# Design review: an antibody Fv against a DUF4287 protein

The target is a DUF4287 domain-containing protein from the FCB group of bacteria, and the sequence here may be a single domain of it. The site spans helical surface and adjoining loops.

Target sequence: MDPLSMEKAMLNNMFEKTGKNIEDWLVLINSCNFFKHGEIVKYLKTKYSLTHGYANLIARKYLANN

Starting Fv: VH: EVKLVESGGGLVQPGGSLSLSCAASGFTFDEYHMTWVRQPPGKALEWLALIMDEDHGETTEYSASVKGRFTISRDNSQSILYLQMNALRAEDSATYYCTRGDFFASTAAYWGQGTTLTVSS VL: DIQMTQSPASLSVSVGETVTITCRATKNIRAFGAWYQQKQGRSPQLLVYAASRLVDGVPSRFSGSGSGTQFSLRINSLQSEDFGNYYCQHAYRYPRTFGGGTKLEIK

Predicted starting complex, target first:
């Protein structure tokens, strides 16, 4: 599966796998005043027990210039 | 019921100091970011200061207009938010609102009634 | 710091009309725009967050839209209780600045 297809599958499964959709994760992370990828990943893994894959995806989506 | 009650406003001379407080009830105070917003009479809302929740180390942010003169702080055991205001100027005259950083801590969903500061020569 | 330029500063309109209020951010704020209503003598009330999400209890005649640097609040079929002041705010980074406000008056 190519990277774009994997990302789409993760976004589609995000609510089932993590309890929130991507938009709600982005709103949550925005409130935390993080500026770096590593901070976001560590926070999501530590506080919300997310897998590294989902934590990375959320961090990348938050920090992207879109 | 979430309740925020500001107090401590009054009349102060330029260069003076005043401390505002906000009594919070109806929620677990230490779990929420807290914010001060002011509104000069007949003018727009102005965001002033943030203090983050306990999980985020209670770090602070300030608008450029008040940085260095105002200090936000919180007493989580008493559920009170504070704003210490020093070197007051006429342009600081306003109604001051306490707000809770709610709904993913992104926007101010709960507001107090406000307390009014007048700085006059 | 990100500034929000809100327009118009005032509107004089009749009940039943549709109005649109706009805000422009000086930097990309993604979808992190919010709208507040303030009636005279009252504290502000949040209407819209995350650009388009209505707070529970806000009438469906209100709608928010936008992303990036352009945001709008639309009020369809204005009611007498809708007159007052409206403010946008970005909620992306700190400080979370407000727009200059729009006074919505009955004609």
């Amino acid at each position: 599966m190519d990277p774009l297809s994997m990302e789409k599958a993760m976004l589609n499964n995000m609510f089932e796998k993590t309890g929130k959709n991507i938009e709600d994760w982005l709103v949550l992370i925005n409130s935390c005043n993080f500026f770096k990828h590593g901070e976001i990943v560590k926070y999501l893994k530590t506080k919300y027990s997310l897998t590294h894959g989902y934590a990375n995806l959320i961090a990348r989506k938050y920090l992207a210039n879109n | 019921e979430v309740k925020l009650v500001e107090s401590g406003g009054g009349l102060v001379q330029p260069g003076g100091s005043l401390s505002l407080s906000c009594a919070a009830s109806g929620f677990t105070f230490d779990e929420y970011h807290m914010t001060w917003v002011r509104q000069p009479p007949g003018k727009a809302l102005e965001w002033l200061a943030l203090i983050m929740d306990e999980d985020h180390g209670e770090t602070t942010e300030y608008s450029a207009s008040v940085k260095g003169r105002f200090t936000i702080s919180r007493d989580n055991s008493q559920s009170i938010l504070y704003l210490q205001m020093n070197a007051l100027r006429a342009e600081d005259s306003a109604t001051y609102y306490c707000t809770r950083g709610d709904f993913f801590a992104s926007t101010a969903a709960y507001w107090g009634q406000g307390t009014t500061l007048t700085v006059s020569s | 710091d990100i500034q929000m330029t809100q327009s118009p500063a005032s509107l004089s309109v009749s009940v039943g009309e549709t109005v649109t209020i706009t805000c422009r951010a000086t930097k990309n704020i993604r979808a992190f725009g919010a709208w507040y209503q303030q009636k005279q003598g009252r504290s502000p009330q949040l209407l819209v967050y995350a650009a388009s999400r209505l707070v529970d209890g806000v009438p469906s005649r209100f709608s928010g839209s936008g992303s990036g640097t352009q945001f709008s609040l639309r009020i369809n079929s204005l009611q007498s209780e809708d007159f007052g002041n409206y403010y946008c705010q970005h909620a992306y980074r700190y400080p979370r600045t407000f727009g200059g406000g729009t006074k919505l008056e009955i004609k």

Residues labelled heavy or light belong to the binder, and all others to the target. Numbering is sequential along each chain and follows no antibody scheme. All structures and outcomes are computed predictions, not measurements.

At the start, the heavy chain meets target D24, V27, L28, S31 to N33, Y43 and K47. The light chain shares part of this surface and also reaches L26, N30, F34, F35, K61 and Y62. Each mutant is built on and compared with the best design so far, called the reference.

## 1. Heavy F103L

Heavy F103L versus the reference: predicted binding is equivalent. In CDR-H3, the phenylalanine only grazes target V27, and leucine makes no lasting contact. The ring appears to contribute little, and the reference stands.

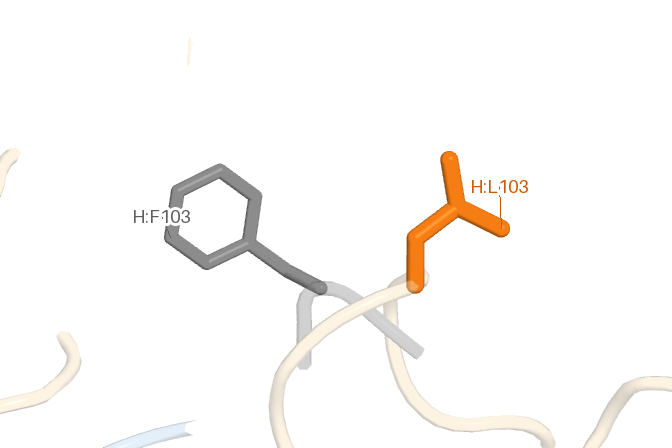
Heavy F103L, with the old binder laid onto the new pose; old side chains are gray, new ones orange and target residues blue, though none is near enough to draw here. The close-ups each come from a single predicted structure, whose polar contacts are dashed; a bond that most other predictions lack is treated as absent in the text.

## 2. Heavy F103L/F104E

Heavy F103L/F104E yields a tighter predicted binder. Heavy F104 lies against target D24, V27 and L28, with a backbone hydrogen bond to S31. Glutamate instead forms a salt bridge with K20, while heavy L103 brushes V27, L28 and S31. Since leucine alone is neutral, the gain likely needs the glutamate, though the edits may cooperate. Both are carried forward.

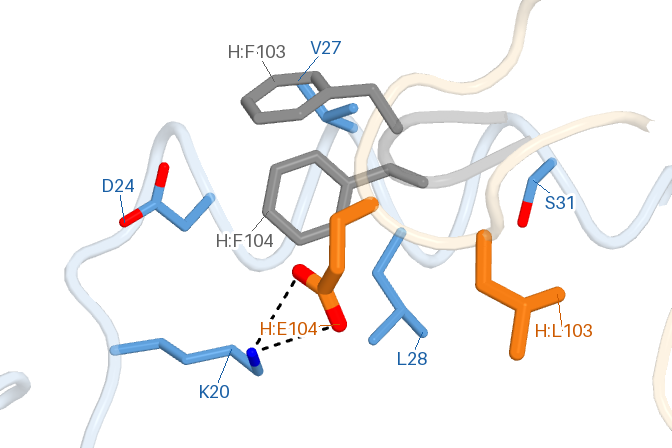
Heavy F103L/F104E with target K20, D24, V27, L28 and S31.

## 3. Light A91S

Relative to the reference, light A91S makes the modelled interaction neither stronger nor weaker. This CDR-L3 position bonds to target N30 through its backbone, which serine does just as alanine does. The edit is not kept.

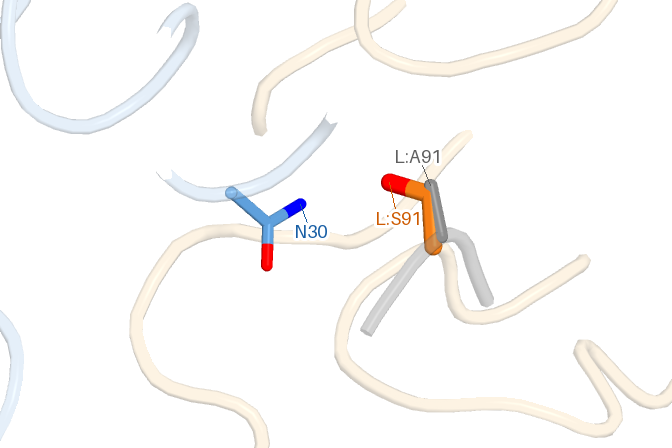
Light A91S with target N30.

## 4. Light R93M

The binder takes light R93M, and predicted binding is impaired. The CDR-L3 arginine hydrogen-bonds to the backbone of target F34 and rests against F35. Methionine, whose side chain cannot donate that bond, holds neither contact, which probably explains the loss. Arginine stays.

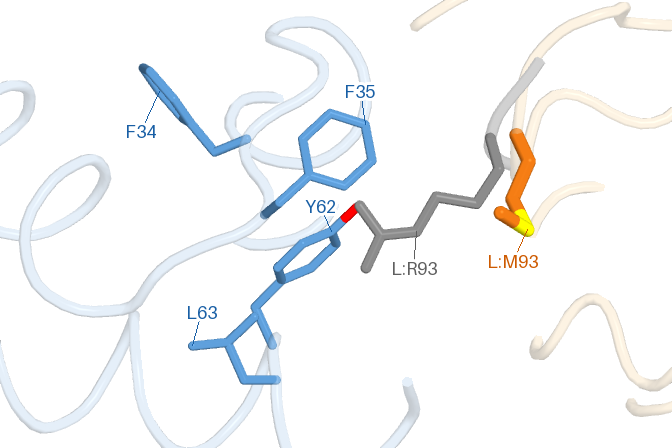
Light R93M with target F34, F35, Y62 and L63.

## 5. Light R53E

Light R53E versus the reference: predicted binding is far worse. The CDR-L2 arginine forms a salt bridge with target D24, whereas the mutant cannot be placed reliably. Repulsion from the acidic E23 and D24 is a plausible cause. The edit is dropped.

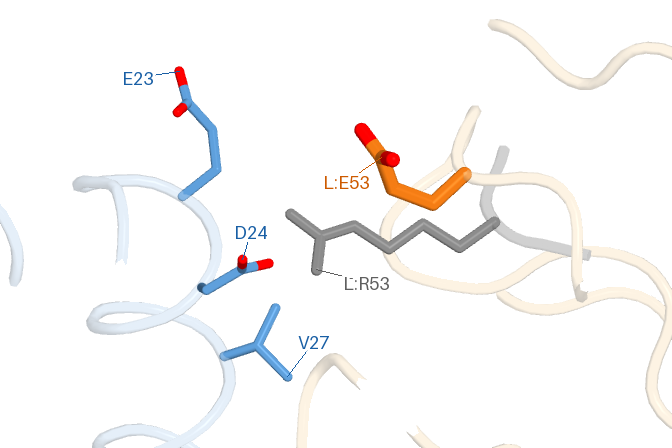
Light R53E with target E23, D24 and V27.

## 6. Light R30Y

Light R30Y yields a far looser predicted binder. The CDR-L1 arginine bonds to the backbone of target K61 and Y62 and leans on Y62. The mutant's pose is uncertain, but a rigid, neutral ring may be a poor substitute for a flexible cation that reaches backbone carbonyls. The reference stands.

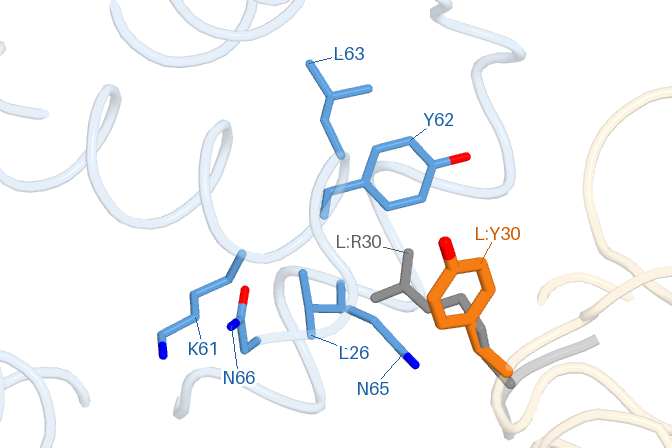
Light R30Y with target K61, Y62 and their neighbours.

## 7. Heavy S106W

Relative to the reference, heavy S106W weakens the modelled interaction. The CDR-H3 serine bonds to target N30 and sits against S31. Tryptophan keeps only the S31 contact. Light R96 also loses its bond to the N30 backbone, although light Y94 gains one to the S31 backbone. The bulky ring seems to disturb the bonding around N30, and serine stays.

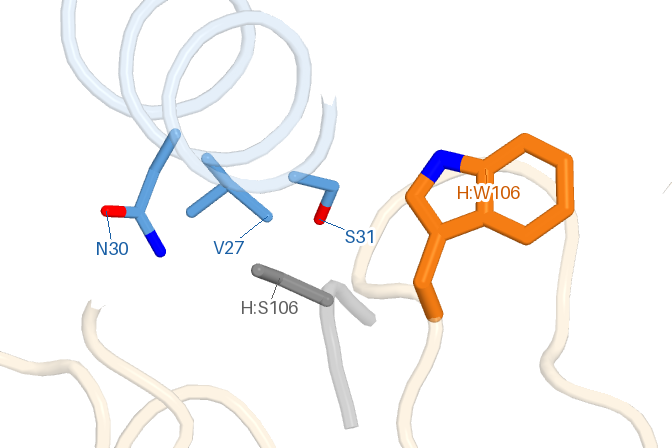
Heavy S106W with target V27, N30 and S31.

## 8. Light R30K

The binder takes light R30K, with no net effect on predicted binding. Arginine's bonds to the backbone of target K61 and Y62 give way to lysine's bonds to that of Y62 and A64. Another long, positive donor apparently serves as well. The reference is unchanged.

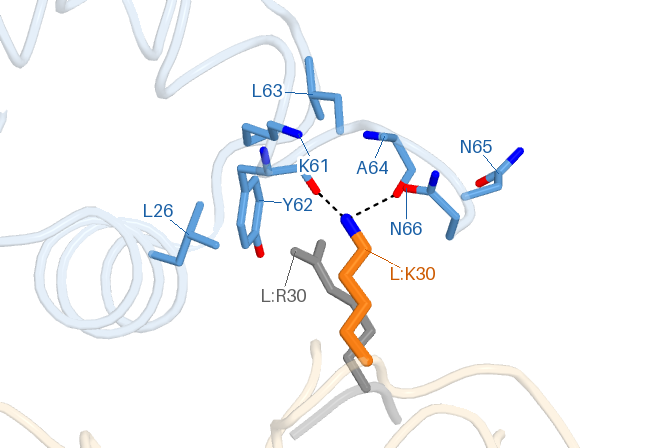
Light R30K with target K61, Y62, A64 and their neighbours.

## 9. Heavy M52I

Heavy M52I versus the reference: predicted binding is worse. The CDR-H2 methionine fits against target C32 and N33. Branched isoleucine may follow that surface less easily, but the mutant gives no dependable structure to confirm it. Methionine stays.

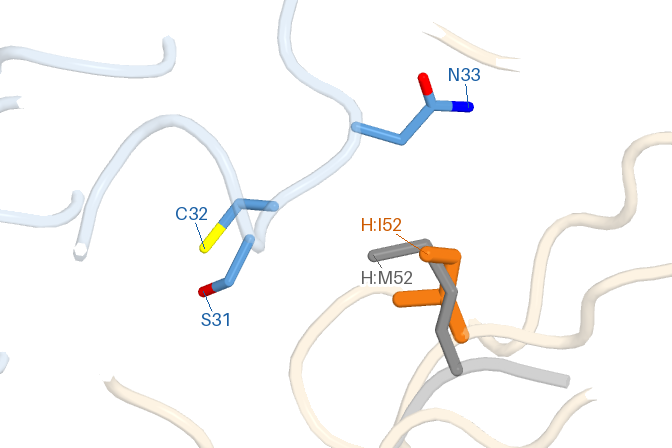
Heavy M52I with target S31, C32 and N33.

## 10. Light R53K

Light R53K yields a tighter predicted binder. Arginine pairs with target D24 alone, while lysine bridges to both E23 and D24. Given the loss with glutamate, this patch seems to need positive charge, and lysine's compact tip may fit better between the acids. The edit is carried forward.

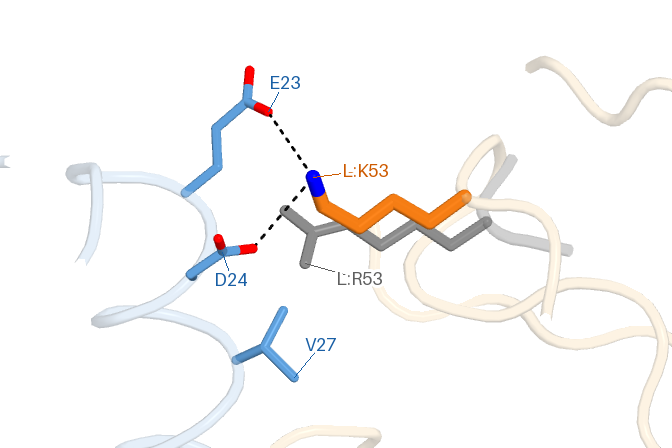
Light R53K with target E23, D24 and V27.

## 11. Heavy A105Y

Relative to the reference, heavy A105Y strengthens the modelled interaction. Alanine and tyrosine both merely skim target V27 from CDR-H3, so local contacts do not explain the gain. Elsewhere, heavy D55 now packs against target K47, which may reflect a shift in pose. The edit is carried forward.

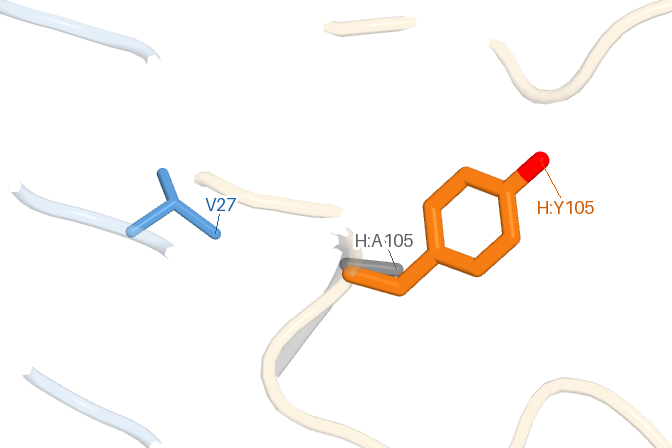
Heavy A105Y with target V27.

## 12. Light F32Y

The binder takes light F32Y, and predicted binding is about the same. Both CDR-L1 rings cover target V27, N30 and Y62. Tyrosine exchanges packing against L26 for a hydrogen bond to its backbone, apparently an even trade. Phenylalanine stays.

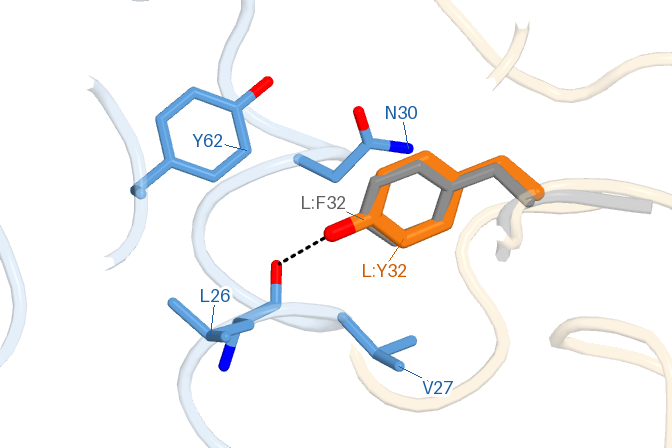
Light F32Y with target L26, V27, N30 and Y62.

## 13. Light R30H

Light R30H versus the reference: predicted binding is far worse. Here arginine bonds to target N66 and the Y62 backbone, and lies against Y62 and N65. Histidine contacts N65 and N66, bonding to the N65 backbone, but loses Y62. With lysine tolerated and tyrosine not, flexible reach and positive charge appear to matter. The edit is dropped.

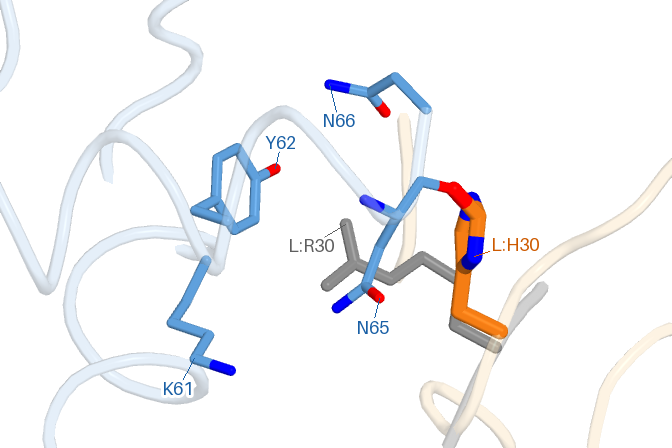
Light R30H with target K61, Y62, N65 and N66.

## 14. Heavy S106N

Heavy S106N yields a binder predicted to match the reference. Asparagine keeps serine's bonds to target N30 and S31 and its packing against V27, but not its bond to the V27 backbone. Light Y92 gains a backbone bond to N30, while light R96 loses its N30 bond and light F32 its Y62 contact. A modest polar residue seems acceptable where tryptophan is not. Serine stays.

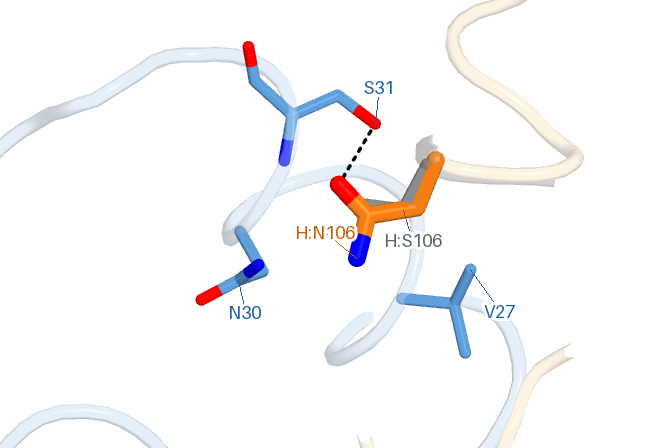
Heavy S106N with target V27, N30 and S31.

## 15. Heavy Y105F

Relative to the reference, heavy Y105F weakens the modelled interaction. Either ring only grazes target V27, but heavy D55 loses the K47 packing that arrives with tyrosine. The hydroxyl appears to matter, though no direct contact shows why. Tyrosine stays.

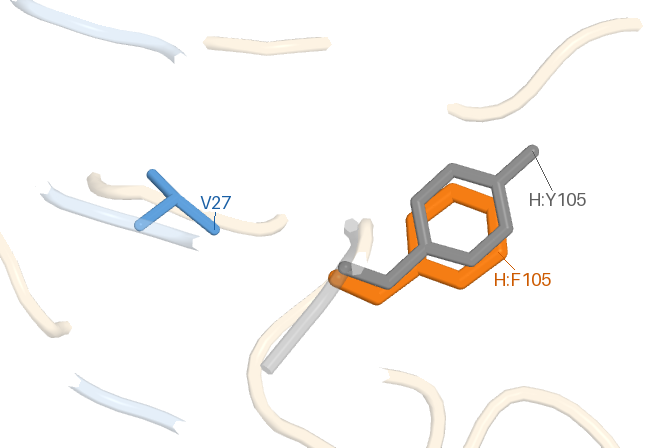
Heavy Y105F with target V27.

## 16. Light Y92Q

The binder takes light Y92Q, and predicted binding is impaired. The CDR-L3 tyrosine hydrogen-bonds to target N66, whereas glutamine only brushes N30 and N66, perhaps for lack of reach. Heavy D55 also loses its packing against K47. The edit is dropped.

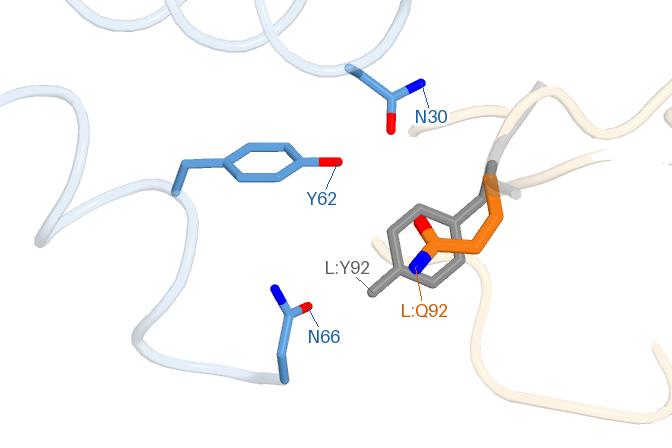
Light Y92Q with target N30, Y62 and N66.

## 17. Heavy G101F

Heavy G101F versus the reference: predicted binding is better. The CDR-H3 glycine has no persistent contact, while phenylalanine settles against target S31. The ring probably fills unused space and may also restrain the loop. The edit is carried forward.

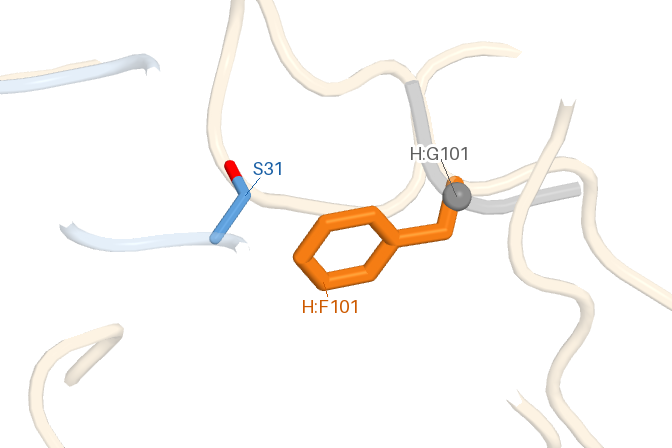
Heavy G101F with target S31.

## 18. Light F32M/A50G

Light F32M/A50G yields a binder predicted to equal the reference. Methionine keeps the ring's contacts with target V27 and N30 but not L26 or Y62. Glycine, in CDR-L2, gives up a faint V27 contact.

Elsewhere, light R30 moves its bond from the Y62 backbone to that of N65, and light Y92 gains a backbone bond to N30. Heavy S106 loses its bonds to N30 and the S31 backbone. Gains and losses seem to cancel, and the edits cannot be judged separately. Neither is kept.

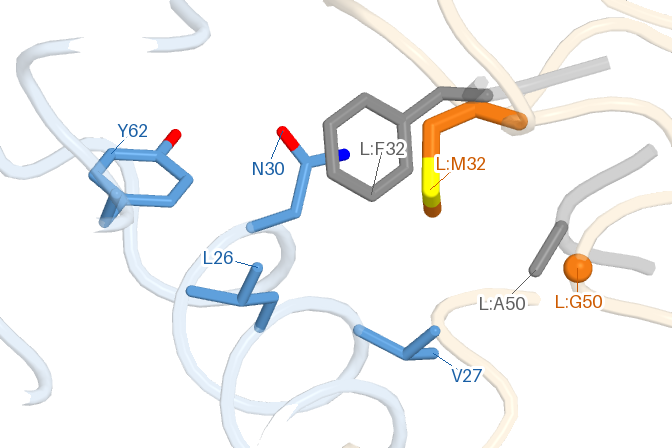
Light F32M/A50G with target L26, V27, N30 and Y62.

## What this target wants

The best design is mutant 17, which carries heavy G101F/F103L/F104E/A105Y and light R53K. It is predicted to bind far better than the start, and its interface is modelled with confidence.

Final Fv: VH: EVKLVESGGGLVQPGGSLSLSCAASGFTFDEYHMTWVRQPPGKALEWLALIMDEDHGETTEYSASVKGRFTISRDNSQSILYLQMNALRAEDSATYYCTRFDLEYSTAAYWGQGTTLTVSS VL: DIQMTQSPASLSVSVGETVTITCRATKNIRAFGAWYQQKQGRSPQLLVYAASKLVDGVPSRFSGSGSGTQFSLRINSLQSEDFGNYYCQHAYRYPRTFGGGTKLEIK

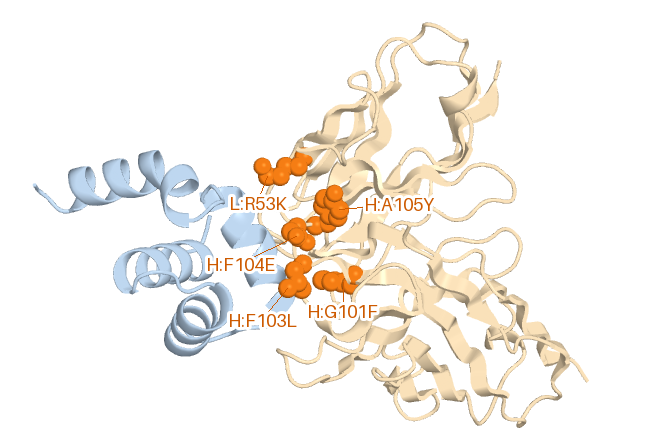
The whole final complex, with the target pale blue, the binder pale orange and side chains that differ from the start as orange spheres.

At the centre, the predictions favor hydrogen bonds to target N30 and S31, supplied by heavy H33 and S106, light R96, and the backbones of heavy L103 and light A91. Heavy 106 does best with a small polar side chain. Packing surrounds these bonds, with heavy F101 on S31, light Y49 on V27, and phenylalanine or tyrosine at light 32 across V27, N30 and Y62.

Around that centre, they favor positive light-chain residues: lysine at light 53 for target E23 and D24, arginine or lysine at light 30 for the Y62 backbone, and arginine at light 93 beside F35. Heavy M52, heavy E61 and light Y94 hold N33, heavy H56 covers C32 and Y43, and heavy D55 pairs with K47.

They also favor tyrosine at heavy 105 and light 92, and heavy E104 together with heavy L103. The reasons are less certain here: heavy Y105 makes no firm contact, and the final model shows neither the heavy E104 bridge to K20 nor the light Y92 bond to N66.

The predictions argue most strongly against an acid at light 53 and against tyrosine or histidine at light 30. They also disfavor tryptophan at heavy 106, isoleucine at heavy 52, methionine at light 93, glutamine at light 92, and removing the hydroxyl of heavy Y105.